# Point mutations in a nanobody against a bacterial DUF2442 protein

A lysine projected from one strand of the target, a bacterial DUF2442 domain-containing protein, and met two aspartates and a phenylalanine of the starting nanobody. Every structure and outcome described here was computed, and none was measured.

Target sequence: MYEIDGILYAGKPADMIKVTGVKTLQNYQLLLTFSTGERKLYDVRHLLDLPVFQPLKDKSTFDNVHLDFDTVTWCNGDIDIAPETLYSDSVAITEVKEA

Starting nanobody: EVQLVESGGGLVQPGGSLRLSCAASGFTISNYDMAWFRQAPGKEREFVAESLSSGSTFYGASVVGRFTMSRDDSKNTVYLQMNSLRAEDTAVYYCAADPSNNPYGPFKYWGQGTLVTVSS

The predicted pose of the binder on its target:
Amino acid sequence: MYEIDGILYAGKPADMIKVTGVKTLQNYQLLLTFSTGERKLYDVRHLLDLPVFQPLKDKSTFDNVHLDFDTVTWCNGDIDIAPETLYSDSVAITEVKEA
Amino acid sequence: EVQLVESGGGLVQPGGSLRLSCAASGFTISNYDMAWFRQAPGKEREFVAESLSSGSTFYGASVVGRFTMSRDDSKNTVYLQMNSLRAEDTAVYYCAADPSNNPYGPFKYWGQGTLVTVSS
Repeated sequence: MYEIDGILYAGKPADMIKVTGVKTLQNYQLLLTFSTGERKLYDVRHLLDLPVFQPLKDKSTFDNVHLDFDTVTWCNGDIDIAPETLYSDSVAITEVKEA
Repeated sequence: EVQLVESGGGLVQPGGSLRLSCAASGFTISNYDMAWFRQAPGKEREFVAESLSSGSTFYGASVVGRFTMSRDDSKNTVYLQMNSLRAEDTAVYYCAADPSNNPYGPFKYWGQGTLVTVSS
């Protein structure tokens, strides 16, 4: 079971949610795609006060993001964020379904 | 040379409408994820809308229900129809593009922006 924008969905356990795409934005935000097909925004700025995340203050380092082990990583894997943390803490972008 | 050129910005009263265009050259939009961002004076750039090459369209919470993004592949152009405009929609609006097969990194291409001012 997992939640998007306050809506609960029946589905696989949270450990099966994976990050399948990431775009970096100018304000230390990530535009994420999850294995569920969902797109969400995550704000990294709150983490920059932690010592392990401080290298990301450099914008070229932040933009050199990768996907390893189905989640977001930087610095050859020295910095990562768990996929369930990204999923639960990101803000959903509203999809408008249409023909 | 890749270019994204926004147009259609201007002065509009609250409650009014504008339609922005973003004409792409140097690539075909059919293989790209296209997006609109905006930046108000003294504020951070904000996600507005995204149209995936697969056909899915996504909107930021502040604009959903009021703005509509669309594509015209025959004109290699994307549009942003902005209805029910408010003062807080005042910003420079930017078009952005990234190849749909690119798994990570920033949006590859950006336009120069078009100013929208919502003022009585």

That lysine was target Lys23, with numbering sequential along each chain rather than by an antibody scheme. The nanobody's CDR3 loop lay against this strand, while CDR2 met target Arg39 and the stretch from Ile93 to Val96. Each mutant was made from the best nanobody so far, called the template, and compared with it.

## p.Tyr104Ala

With p.Tyr104Ala, binding was predicted to be better. The CDR3 tyrosine had rested against target Val22, Val65, His66 and Leu67, whereas alanine reached only Val65 and His66. Binder Asp98 also gained packing against target Lys23. The bulky ring may have kept the loop from seating well despite its wider contacts. This mutant became the template.

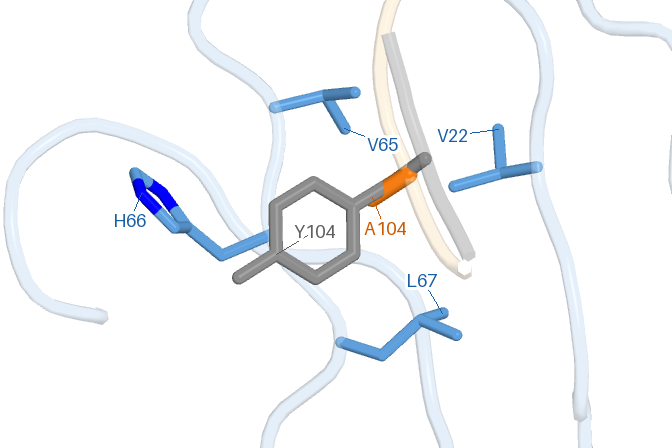
The p.Tyr104Ala site, with the old side chain in gray, the new one in orange, and target Val22, Val65, His66 and Leu67 in blue. Only one of the repeated predictions is pictured each time, with dashes for its possible hydrogen bonds; only those that persist from model to model count as bonds in the text.

## p.Asp98Tyr

According to the prediction, p.Asp98Tyr made the nanobody better at holding the target. This CDR3 position gave up its salt bridge to target Lys23 but still lay against it, while binder Asp33 and Glu50 gained bridges to the lysine relative to the template. Tyrosine plausibly covered the lysine's hydrocarbon stem and left its charge to those acids. The mutation was carried forward.

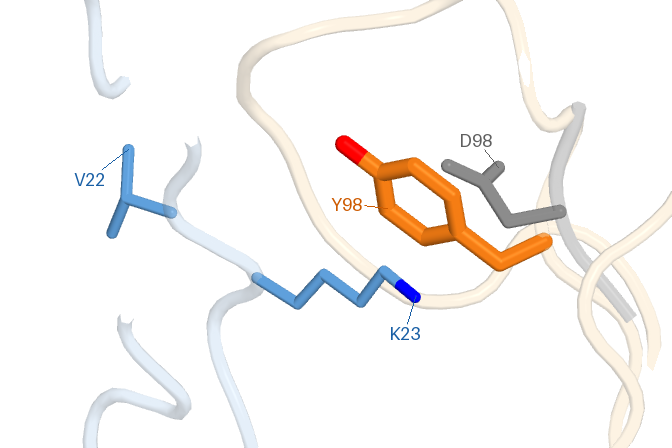
The p.Asp98Tyr site with target Val22 and Lys23.

## p.Gly105Asn

Carrying p.Gly105Asn, the nanobody was expected to underperform the template by a wide margin. The CDR3 glycine had formed backbone-to-backbone hydrogen bonds with target Val22 and Thr24, and the mutant could not be placed reliably on the target. So close an approach may have left no room for a side chain. Glycine was retained.

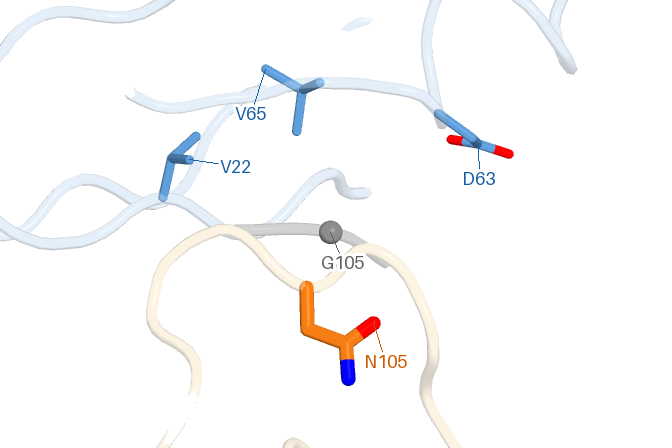
The p.Gly105Asn site with target Val22, Asp63 and Val65.

## p.Phe58Leu

In a word, the prediction for p.Phe58Leu was worse. The CDR2 phenylalanine had spanned target Arg39, Ile93, Thr94 and Glu95, and leucine no longer reached Thr94. A flat ring probably covered this surface better than a branched chain. Phenylalanine stayed in the template.

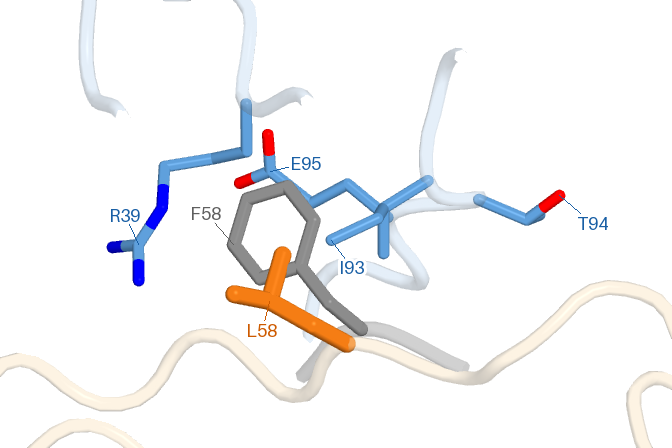
The p.Phe58Leu site with target Arg39, Ile93, Thr94 and Glu95.

## p.Tyr59Ser

With p.Tyr59Ser, predicted binding was comparable to the template's. Serine lost the ring's contact with target Val96 but kept the main-chain hydrogen bond to target Thr94, suggesting that this CDR2 position worked mainly through its backbone. The mutation was not adopted.

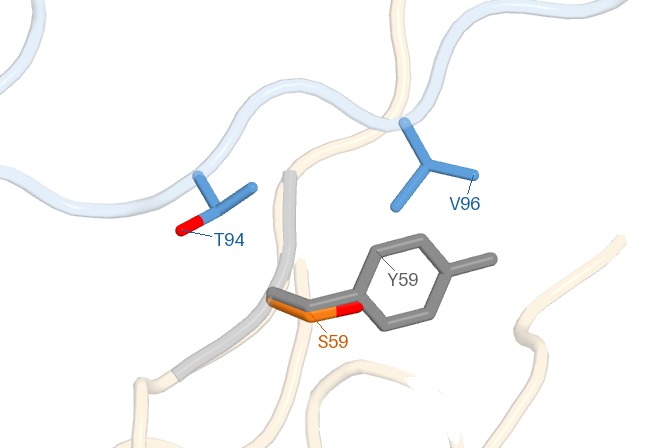
The p.Tyr59Ser site with target Thr94 and Val96.

## p.Gly105Asp

The prediction was that p.Gly105Asp made the nanobody far worse at holding the target. No dependable complex emerged to replace the glycine's pairing with target Val22 and Thr24. Repulsion from nearby target Asp63 was possible, but neutral asparagine had also fared badly, pointing to size or backbone geometry. The template was unchanged.

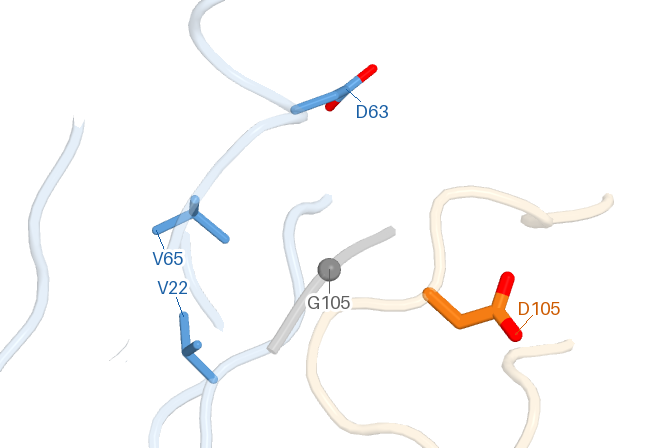
The p.Gly105Asp site with target Val22, Asp63 and Val65.

## p.Phe58Tyr

With p.Phe58Tyr included, the nanobody was expected to track the template closely. Tyrosine touched target Arg39, Ile93, Thr94 and Glu95 just as phenylalanine had, so the added hydroxyl apparently contributed little. It was not carried forward.

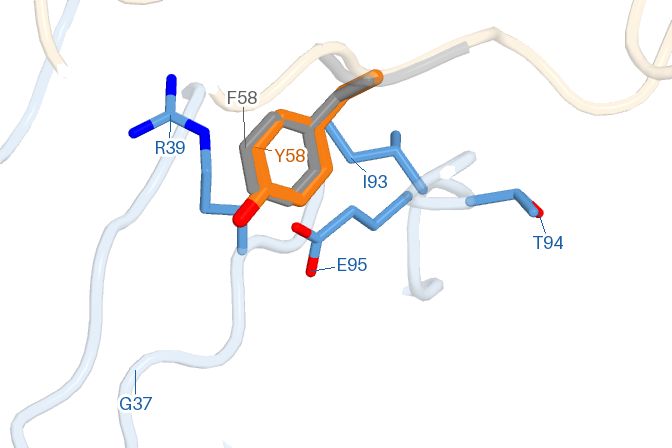
The p.Phe58Tyr site with target Gly37, Arg39, Ile93, Thr94 and Glu95.

## p.Glu50Ala

Put briefly, the computed result of p.Glu50Ala was far worse. This CDR2 glutamate had formed salt bridges with both target Lys23 and Arg39. Alanine could form neither, and the mutant's placement on the target became uncertain. One carboxylate between two positive charges seemed to be an important anchor, and it was kept.

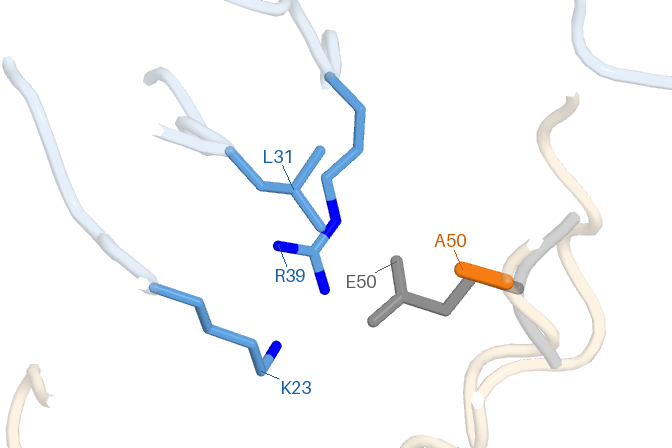
The p.Glu50Ala site with target Lys23, Leu31 and Arg39.

## p.Gly105Trp

When p.Gly105Trp was made, predicted binding was much poorer. The largest side chain replaced the glycine that had hugged target Val22 and Thr24, and no convincing bound arrangement was found. Added hydrophobic surface apparently could not substitute for that close fit. The mutant was discarded.

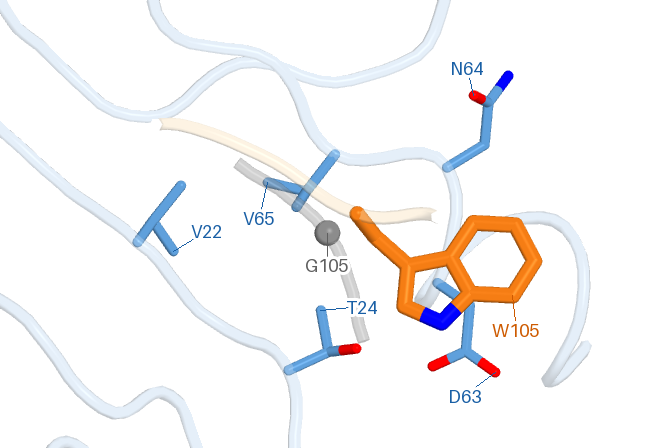
The p.Gly105Trp site with target Val22, Thr24, Asp63, Asn64 and Val65.

## p.Tyr98Glu

According to the prediction, p.Tyr98Glu greatly weakened the nanobody's hold. Glutamate lay against target Lys23, as tyrosine had, but formed no salt bridge, and binder Leu52 lost contact with target Arg39. With binder Asp33 and Glu50 already engaging the lysine, another acid may have been costly to bury, consistent with tyrosine's earlier advantage over aspartate. Tyrosine remained.

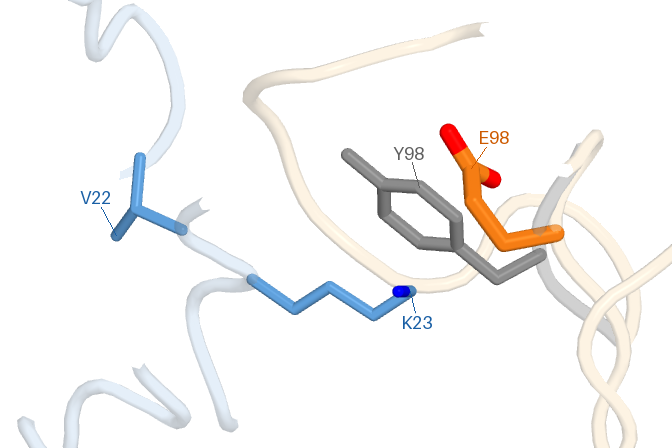
The p.Tyr98Glu site with target Val22 and Lys23.

## p.Gly105Leu

Bearing p.Gly105Leu, the nanobody was expected to fall far short of the template. The modelled complex was too uncertain to show whether the backbone bonds to target Val22 and Thr24 survived. An aliphatic side chain thus seemed as unwelcome as the polar ones, and glycine stayed.

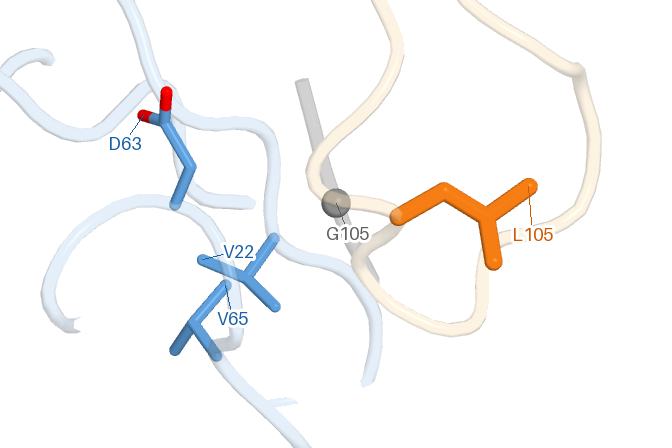
The p.Gly105Leu site with target Val22, Asp63 and Val65.

## p.Gly105Pro

In short, the prediction for p.Gly105Pro was much worse. Again the nanobody found no reliable position. Proline lacks an amide hydrogen and restricts the backbone, either of which could have disrupted pairing with target Val22 and Thr24. Together, the replacements suggested a need for glycine's small size or flexibility. The template stood.

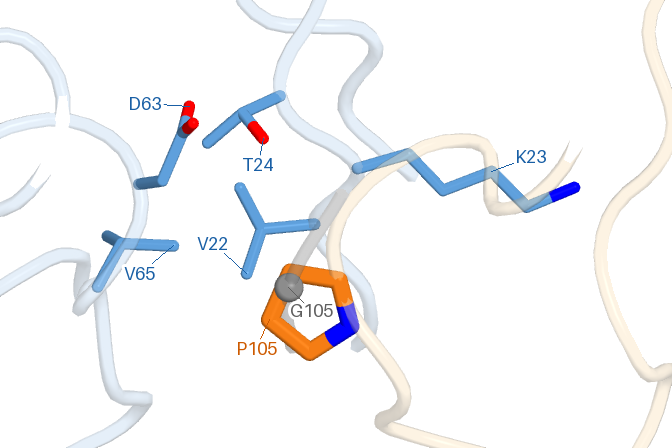
The p.Gly105Pro site with target Val22, Lys23, Thr24, Asp63 and Val65.

## p.Phe58Trp

With p.Phe58Trp, binding was predicted to improve. Tryptophan kept the contacts with target Arg39, Ile93, Thr94 and Glu95, and its broader ring may have covered them more fully. Binder Phe47 gained contact with target Leu31, while binder Ser56 traded a hydrogen bond to target Glu95 for packing. This mutant became the template.

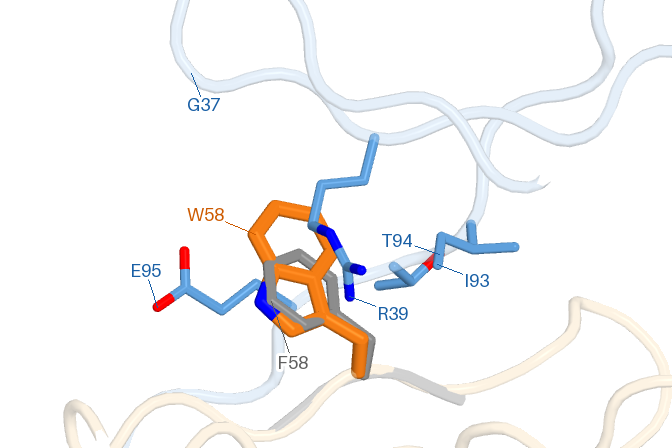
The p.Phe58Trp site with target Gly37, Arg39, Ile93, Thr94 and Glu95.

## p.Trp58Ser

As modelled, p.Trp58Ser made the nanobody worse at holding the target. Serine reached only target Ile93, losing Arg39, Thr94 and Glu95. Binder Ser56 regained its hydrogen bond to target Glu95, which apparently did not compensate for the missing ring. Tryptophan was retained.

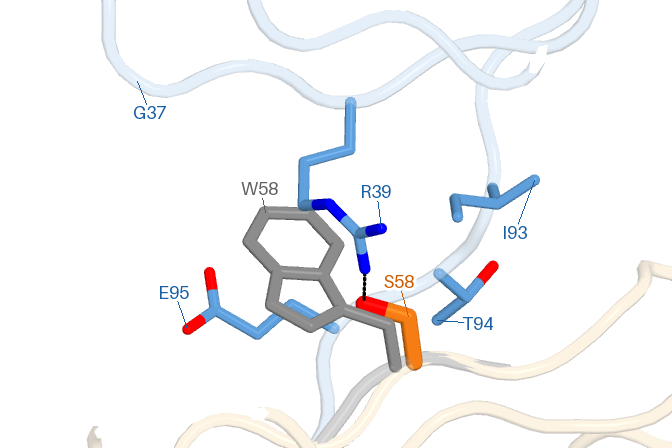
The p.Trp58Ser site with target Gly37, Arg39, Ile93, Thr94 and Glu95.

## p.Leu52Ile

With p.Leu52Ile in place, the nanobody was expected to perform much like the template. The CDR2 leucine had leaned on target Arg39, whereas isoleucine only grazed Arg39 and Lys23. Close packing here therefore seemed dispensable, and the template kept leucine.

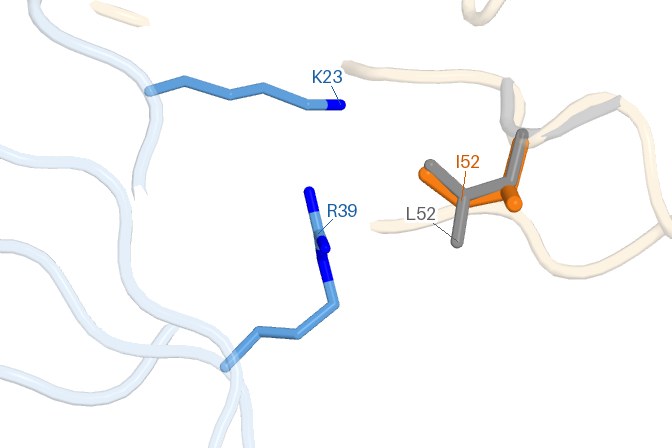
The p.Leu52Ile site with target Lys23 and Arg39.

## p.Trp58Arg

Summed up, the computed outcome of p.Trp58Arg was far worse. Arginine gained a hydrogen bond to the backbone of target Gly37 and still touched target Arg39, but abandoned Ile93, Thr94 and Glu95. Several other binder residues also lost contacts. Setting a positive charge beside target Arg39 may explain why the penalty exceeded serine's. The mutation was rejected.

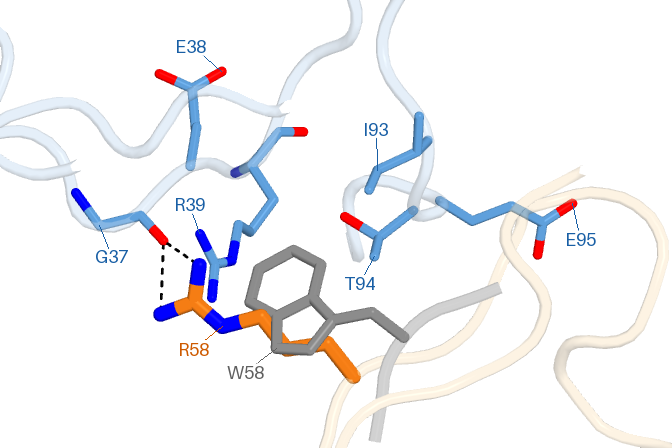
The p.Trp58Arg site with target Gly37, Glu38, Arg39, Ile93, Thr94 and Glu95.

## p.Pro103Thr

When p.Pro103Thr was made, predicted binding stayed about the same. Threonine preserved this CDR3 position's main-chain hydrogen bond with target Val22, although binder Arg45 lost a hydrogen bond to target Gln26. The proline ring seemed inessential, but the mutation was not adopted.

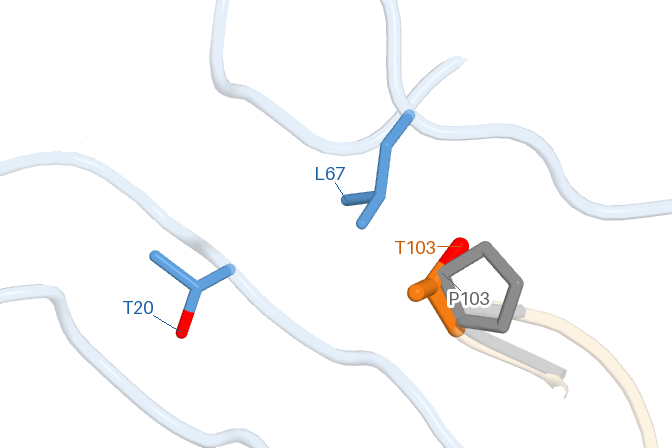
The p.Pro103Thr site with target Thr20 and Leu67.

## p.Phe58Trp/p.Asp98Tyr/p.Tyr104Ala

The best design combined p.Phe58Trp/p.Asp98Tyr/p.Tyr104Ala. It was predicted to bind far better than the starting nanobody, and its interface was modelled with confidence.

Final nanobody: EVQLVESGGGLVQPGGSLRLSCAASGFTISNYDMAWFRQAPGKEREFVAESLSSGSTWYGASVVGRFTMSRDDSKNTVYLQMNSLRAEDTAVYYCAAYPSNNPAGPFKYWGQGTLVTVSS

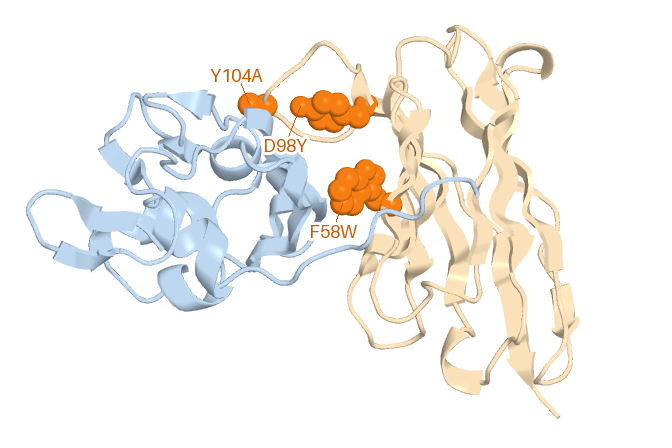
The whole final complex, with the target in pale blue, the nanobody in pale orange, and the side chains that differ from the start as orange spheres.

The predictions favored a binder that met target Lys23 and Arg39 with both charge and aromatic surface. Binder Glu50 bridged the two, Tyr98 lay along the lysine, and a large ring at position 58, best of all tryptophan, covered the arginine and target Ile93 to Glu95. In CDR3 they favored a small alanine at 104 and glycine at 105, which paired with the target backbone. Binder positions 52, 59 and 103 each tolerated the one replacement tried. The changes to avoid, by the same predictions, were adding a side chain at 105, removing the carboxylate at 50, placing an acid at 98, and exchanging the ring at 58 for a small, aliphatic or especially a positively charged residue.